The starting design was a 119-residue nanobody (VHH) that sat against a DNA-binding PadR family transcriptional regulator from Micromonosporaceae, using all three CDR loops and part of its framework. All structures and binding effects described here were inferred by computation, not observed.

Target sequence: MAGSMVDGALVAVLDVLLDAWDRQAEVHGWEIMHRSRRSGPVVYRALDRLEEMGWITASWEALKAGEQRPRLRYYRIVAEKVDLARARTAGYHRPSPRLRPRFGT

Starting design: EVQLLESGGGEVQPGGSLRLSCAASGFTFSIDLMSWYRQAPGKQREWVSVIVYEGYTQYAESVKGRFTISRDNAKNTLYLQMSSLRAEDTAVYYCAKLDPDNFANVEYWGQGTLVTVKP

The two are predicted to dock like this:
């Protein structure tokens, strides 16, 4: 039972959200997909579950009048859940960007 | 190398339908956001639609209810089903791979496919 509740997708998503929390920022779903290296269905199922559990909140970006671009949905960890989220992500490591930029430096 | 190749454009009567395709290669298609843009003669390129996955799509107001974006990750192919076409939909349509670090920017463009809605 504990293994299914600590699936890699949920932990990866929480790690991105915690990083945004540490920077006093919100993060959108596209950024979560990219940074966690997970597909849309996987990420958005995890986000839906976290929202149902009350661990995160979501809000839609407000576009300016006449602005013609996709609206982003931003996510934020609920402050009271931050310590619990850190415990669930203990020992997790996101893929290192140092390996990817070597050809682009 | 990233390649995006659109197809399916052509001439159509008002009220008609077309399905555009974009064959993608050179990147992990399933985790990237894909979008359609269009450029009408004499106008700036404008956003049409974006897809994250089957259950999460967005559309420009001018095309809502008439266009449907979809993707097939197994075939690395992006689609745009266009119906109830109007003269103002005449444009070159571009497949786009969005920049994951700055989602307002397009990282790679296709060459485009022309859609002409005849009066």
């Amino acid at each position: 039972m504990a293994g299914s509740m600590v699936d890699g997708a949920l932990v990866a998503v929480l790690d991105v959200l915690l990083d945004a929390w540490d920077r006093q920022a919100e993060v959108h779903g596209w950024e979560i997909m990219h940074r966690s290296r997970r597909s849309g269905p996987v990420v958005y199922r995890a986000l839906d579950r976290l929202e149902e559990m009350g661990w995160i909140t979501a809000s839609w970006e407000a576009l300016k009048a006449g602005e013609q671009r996709p609206r982003l949905r931003y996510y934020r960890i609920v402050a009271e859940k931050v310590d619990l989220a850190r415990a669930r992500t203990a020992g997790y490591h996101r893929p290192s960007p140092r390996l990817r930029p070597r050809f682009g430096t | 190398e990233v390649q995006l190749l659109e197809s399916g454009g052509g001439e159509v009567q008002p009220g008609g339908s077309l399905r555009l395709s974009c064959a993608a290669s050179g990147f992990t298609f399933s985790i990237d956001l894909m979008s359609w843009y269009r450029q009408a003669p004499g106008k700036q390129r404008e956003w049409v639609s974006v897809i994250v996955y089957e259950g999460y799509t967005q559309y420009a107001e001018s095309v809502k209810g008439r266009f449907t974006i979809s993707r097939d990750n197994a075939k690395n192919t992006l689609y745009l089903q266009m119906s109830s076409l109007r003269a103002e939909d005449t444009a070159v349509y571009y497949c786009a791979k969005l920049d994951p670090d700055n989602f307002a920017n397009v990282e790679y463009w296709g060459q485009g496919t022309l859609v002409t809605v005849k009066p």

Residues were numbered sequentially along each chain, not by an antibody scheme. The binder's Leu33, Val52, Leu98 and Phe103 gathered around Trp30 on a target helix. In CDR2, Val52, Tyr53 and Tyr56 met the target's Tyr44, while Ile31 of CDR1 lay against target Arg37 and Arg38. Binder residues Trp47, Val50 and Gln58 lined the target loop from Arg69 to Arg71. This design served as the current lead, and every swap was made in the binder.

With alanine in place of Val52 and proline in place of Tyr53, the binder was predicted to hold the target more loosely. The valine had touched target Trp30, Met33 and Tyr44, and the tyrosine Gly40, Pro41 and Tyr44. No reliable pose emerged, so lost nonpolar surface and a constrained CDR2 backbone were only possible causes.

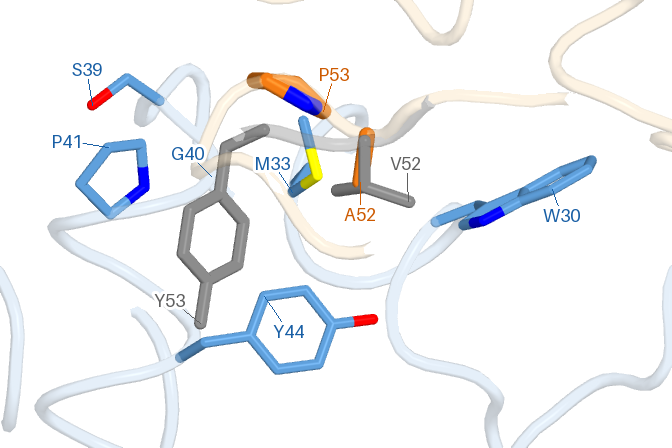
Alanine in place of Val52 and proline in place of Tyr53 near target Trp30 and Tyr44, with old side chains gray, new ones orange and target residues blue. Dashes in these pictures mark polar contacts in a single prediction; some don't hold up in repeat predictions, and the text doesn't count them.

Once phenylalanine stood in place of Leu33 and leucine in place of Tyr53, the modelled interaction was undermined. The variant could not be placed confidently. The new ring may have crowded target Trp30, or leucine may have covered target Gly40 and Pro41 less well than a flat ring.

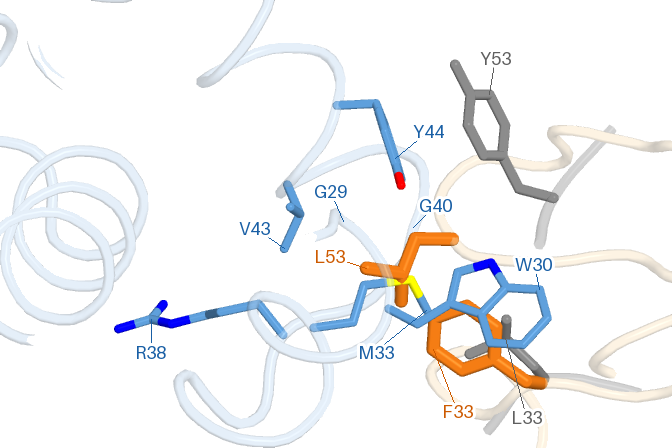
Binder Phe33 and Leu53 near target Trp30, Gly40 and Tyr44.

The variant with tryptophan in place of Gln58 and leucine in place of Phe103 was predicted to bind worse. The glutamine had hydrogen-bonded to the backbone of target Arg71, and the CDR3 phenylalanine had rested on target His28, Trp30 and Leu72. The new pose was uncertain, and neither swap could be blamed alone.

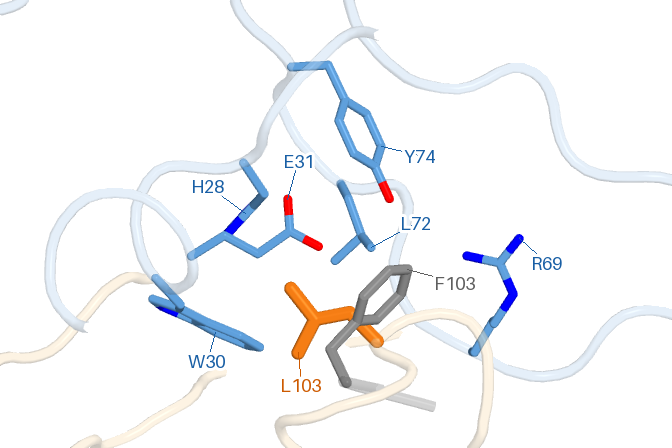
Leucine in place of Phe103 near target His28, Trp30 and Leu72.

Aspartate in place of Gln58 and serine in place of Asp99 gave looser predicted binding, without a dependable pose. Asp99, in CDR3, had made no steady target contact, so a plausible cause was the shorter residue at 58 failing to reach the target backbone.

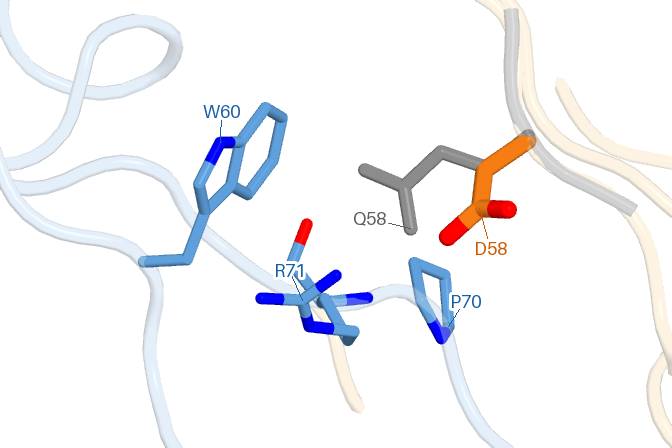
Aspartate in place of Gln58 near target Pro70 and Arg71.

Putting aspartate in place of Tyr53 and methionine in place of Gln58 weakened the computed interaction. New contacts could not be assigned, but the pair traded a packing ring for a charge and removed a hydrogen-bonding amide, either of which could have been costly.

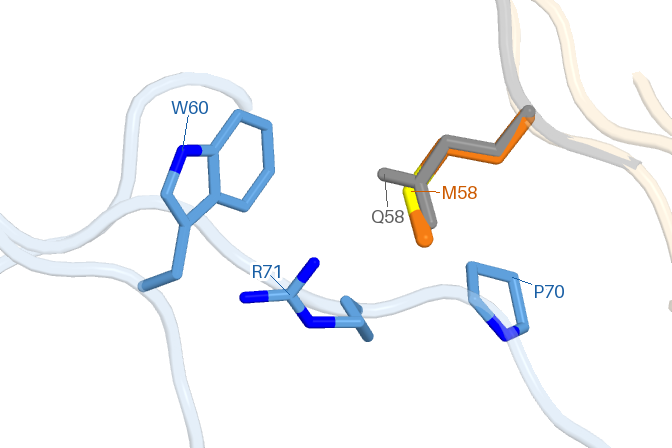
Methionine in place of Gln58 near target Pro70 and Arg71.

A variant carrying asparagine in place of Val52 and phenylalanine in place of Tyr56 was expected to bind less well. Its pose was unresolved. Phenylalanine retained the ring that had met target Tyr44 and Trp60, though not the hydroxyl, while polar asparagine may have suited the valine's nonpolar surroundings poorly.

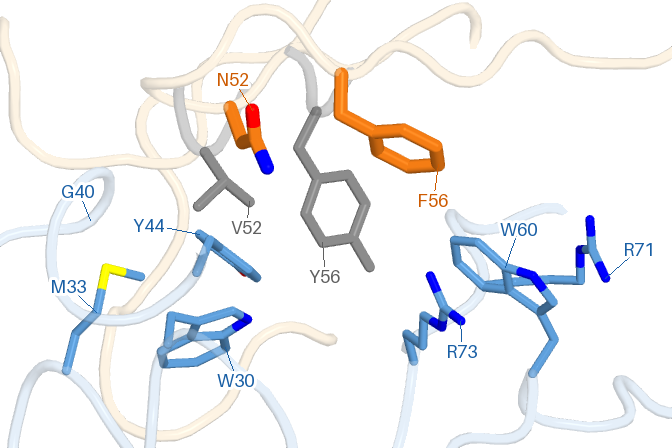
Binder Asn52 and Phe56 near target Met33, Tyr44 and Trp60.

With methionine in place of Leu33 and tryptophan in place of Gln58, predicted binding was looser. No trustworthy pose showed whether flexible methionine still met target Trp30, and the bulky indole may have been unable to reproduce glutamine's backbone hydrogen bond.

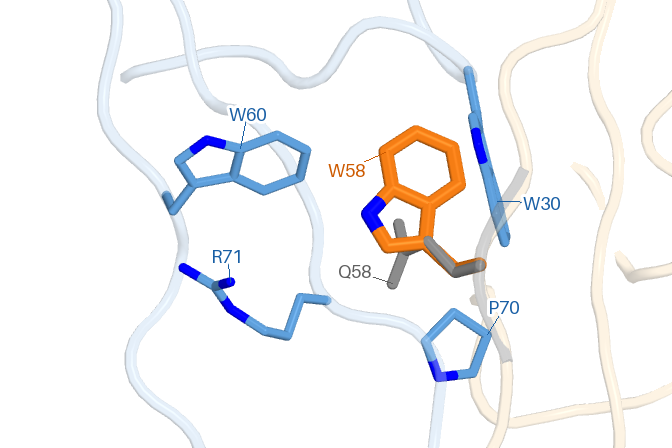
Tryptophan in place of Gln58 near target Pro70 and Arg71.

Once glycine was in place of Tyr53 and phenylalanine in place of Tyr56, the modelled interaction suffered. The binder's placement was unclear, but glycine left no side chain to cover target Pro41 and Tyr44 and may have made CDR2 more flexible.

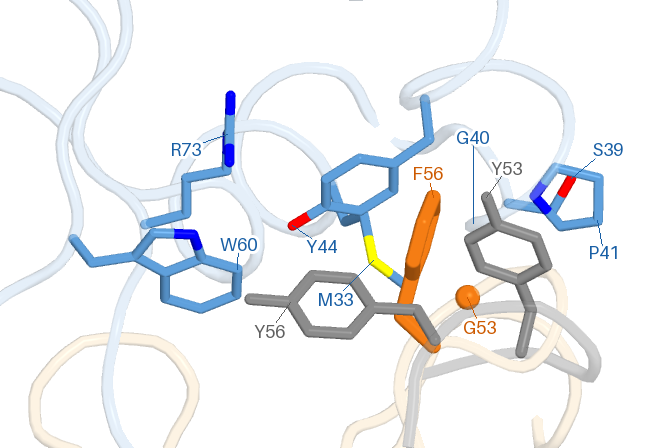
Binder Gly53 and Phe56 near target Pro41, Tyr44 and Trp60.

The variant with alanine in place of Leu33 and leucine in place of Phe103 was predicted to bind better and became the current lead. Both smaller residues kept their predecessors' contacts, suggesting an easier fit around target Trp30. The backbone of binder Pro100 gained a hydrogen bond to target His28, although binder Asp101 approached the like charge of target Glu31. Leu103 had earlier fared worse alongside Trp58, so its separate effect remained unknown.

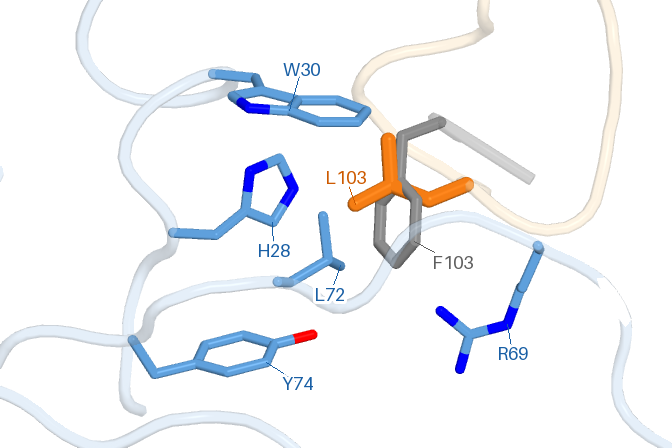
Leucine in place of Phe103 beside target His28, Trp30 and Leu72.

Leucine in place of Asp32 and tyrosine in place of Leu98 greatly strengthened the predicted interaction, and both were carried forward. In CDR1, a hydrogen bond to target His34 gave way to glancing contact with Met33 and His34. Tyr98 still met target Trp30, perhaps with a broader, aromatic face, and leucine may have been easier to bury than aspartate. Binder Asp101 no longer lay near target Glu31, but the Pro100 hydrogen bond and Gln58's packing against target Pro70 were also lost.

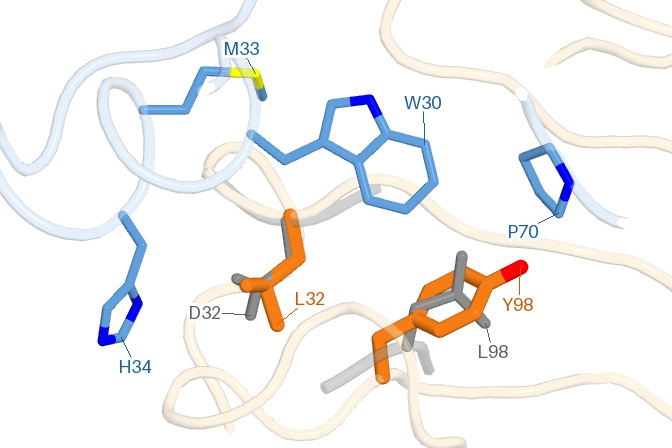
Binder Leu32 and Tyr98 near target Trp30, Met33 and His34.

With glycine in place of Tyr53 and phenylalanine in place of Leu103, the binder was expected to hold far more loosely. The leucine had touched target His28, Trp30 and Glu31. No credible pose remained, consistent with the earlier variants lacking the Tyr53 ring.

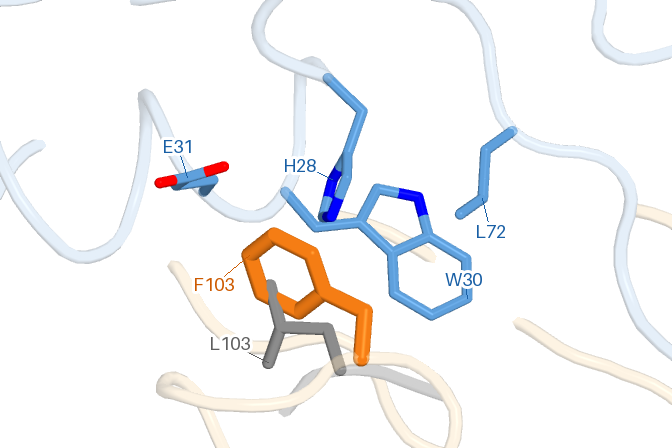
Phenylalanine in place of Leu103 near target His28, Trp30 and Glu31.

Once asparagine stood in place of Ser30 and leucine in place of Pro100, the computed interaction was about the same. Binder position 30 still grazed target Met33, Ser39 and Gly40, and position 100 still leaned on target His34. The current lead was retained.

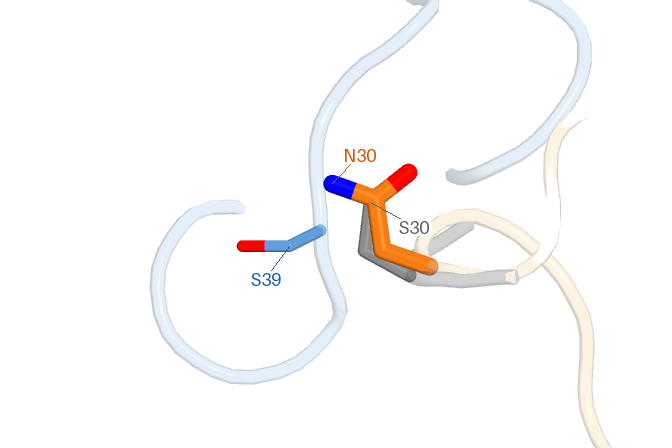
Asparagine in place of Ser30 near target Ser39.

The variant with aspartate in place of both Leu32 and Tyr53 was predicted to bind far worse. It had no well-defined pose. Charged groups are costly to strip of water, which may have mattered beside target Met33 and Pro41.

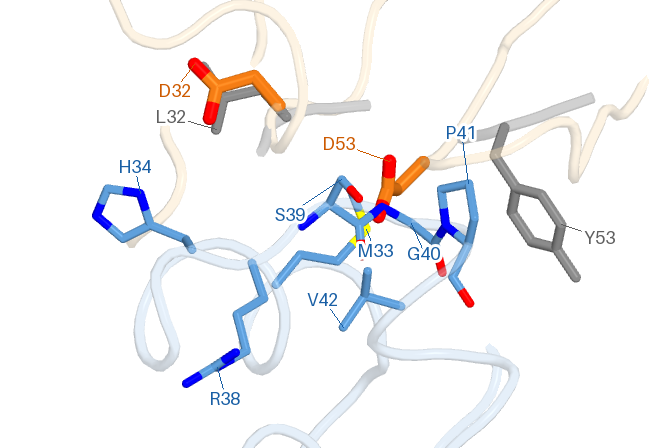
Binder Asp32 and Asp53 near target Met33, His34 and Pro41.

Leucine in place of Val52 and histidine in place of Gln58 made modelled binding much looser. The new contacts were uncertain. After alanine and asparagine, leucine's result hinted that position 52 needed valine's size and shape, though histidine might equally have missed the backbone of target Arg71.

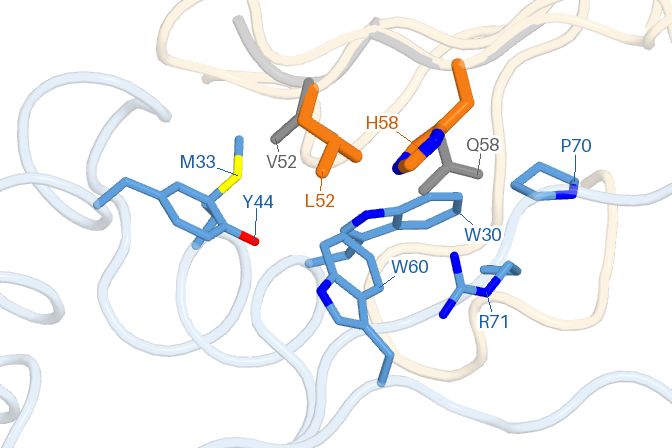
Binder Leu52 and His58 near target Trp30, Tyr44 and Arg71.

Once isoleucine was in place of Thr28 and asparagine in place of Leu103, the predicted interaction was strengthened, and this variant became the current lead. In CDR1, position 28 lost its hydrogen bond to target Arg37 and merely brushed it, while Asn103 only skimmed target His28, Leu72 and Tyr74. Binder Ile31 gained contact with target His34 and Gln58 regained target Pro70, but Tyr56 lost a hydrogen bond to the target's Arg71 backbone. These mixed changes did not clearly explain the gain.

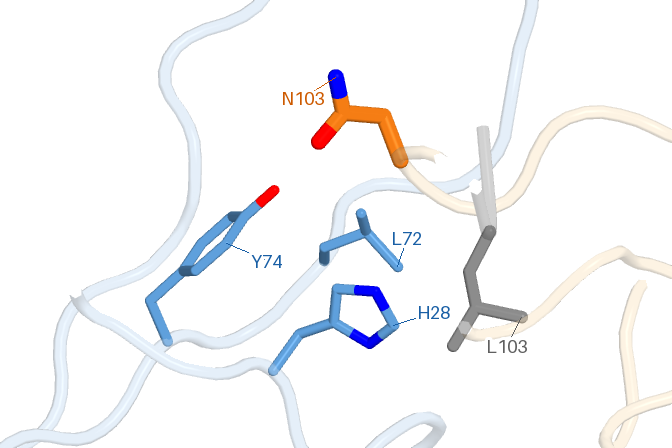
Asparagine in place of Leu103 near target His28, Leu72 and Tyr74.

A variant with glycine in place of Leu32 and lysine in place of Tyr98 was expected to bind much worse. In the current lead, the leucine rested on target His34 and the tyrosine spanned target Trp30 and Pro70. Glycine only grazed target Met33 and lysine kept just Trp30, so reduced packing was a likely cause.

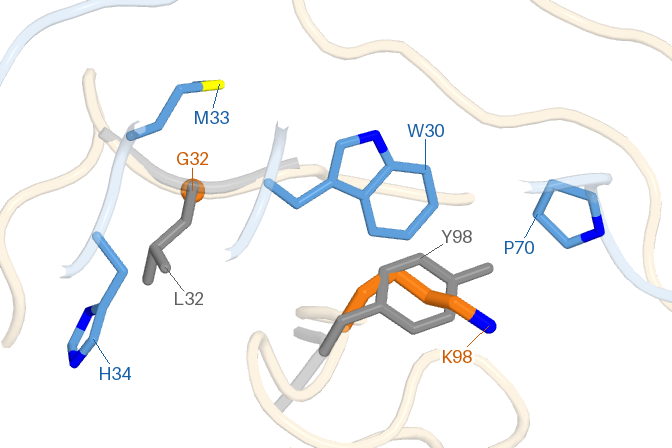
Binder Gly32 and Lys98 near target Trp30, His34 and Pro70.

With aspartate in place of both Ile31 and Gln58, predicted binding was far looser. The pose shifted: Asp31 left target Arg37 and Arg38 and made only faint contact with Trp30, Met33 and His34, while Asp58 had no steady partner. Opposite charge apparently did not substitute for packing against those arginines.

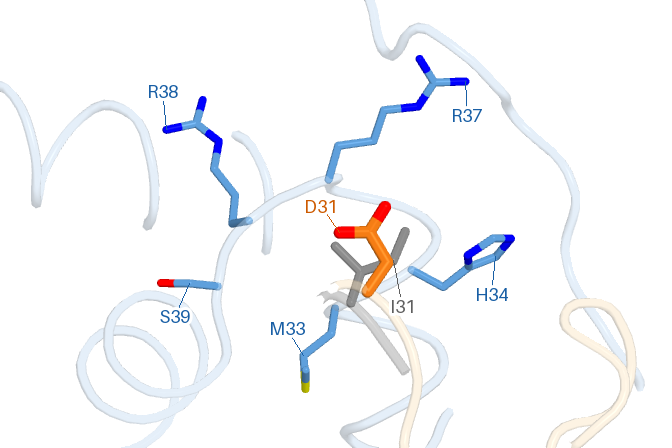
Aspartate in place of Ile31 near target His34, Arg37 and Arg38.

The best design overall carried Ile28, Leu32, Ala33, Tyr98 and Asn103. Its interface was modelled with confidence, and it was predicted to bind far better than the start.

Final design: EVQLLESGGGEVQPGGSLRLSCAASGFIFSILAMSWYRQAPGKQREWVSVIVYEGYTQYAESVKGRFTISRDNAKNTLYLQMSSLRAEDTAVYYCAKYDPDNNANVEYWGQGTLVTVKP

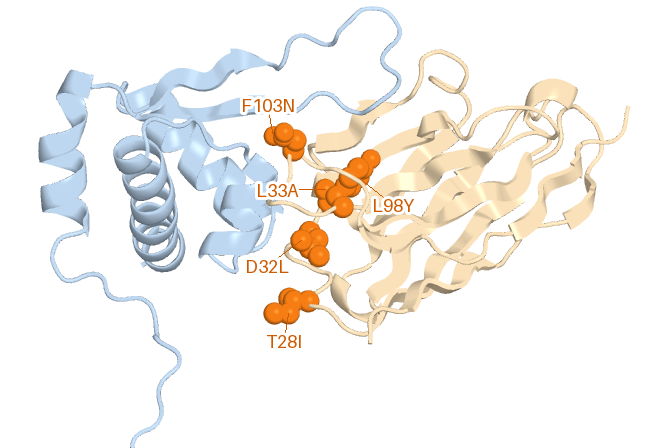
The final complex, with the target pale blue, the binder pale orange and side chains differing from the start as orange spheres.

The predictions favored a largely nonpolar cradle for target Trp30, formed by the binder's small Ala33 and Ala104, compact Val50 and Val52, and aromatic Tyr98. They also favored tyrosines at binder positions 53 and 56 against target Tyr44, and aliphatic residues at 31 and 32 against target His34. Along the target loop, binder Trp47 covered Arg69 and Pro70, and glutamine at 58 supplied a hydrogen bond to the Arg71 backbone. Binder positions 30 and 100 tolerated change, and 103 did not need a ring. Because swaps came in pairs, single-position preferences remained inferences, but the predictions disfavored variants that replaced Val52, Tyr53 or Gln58, put aspartate at 31, 32, 53 or 58, or stripped packing from 32 and 98.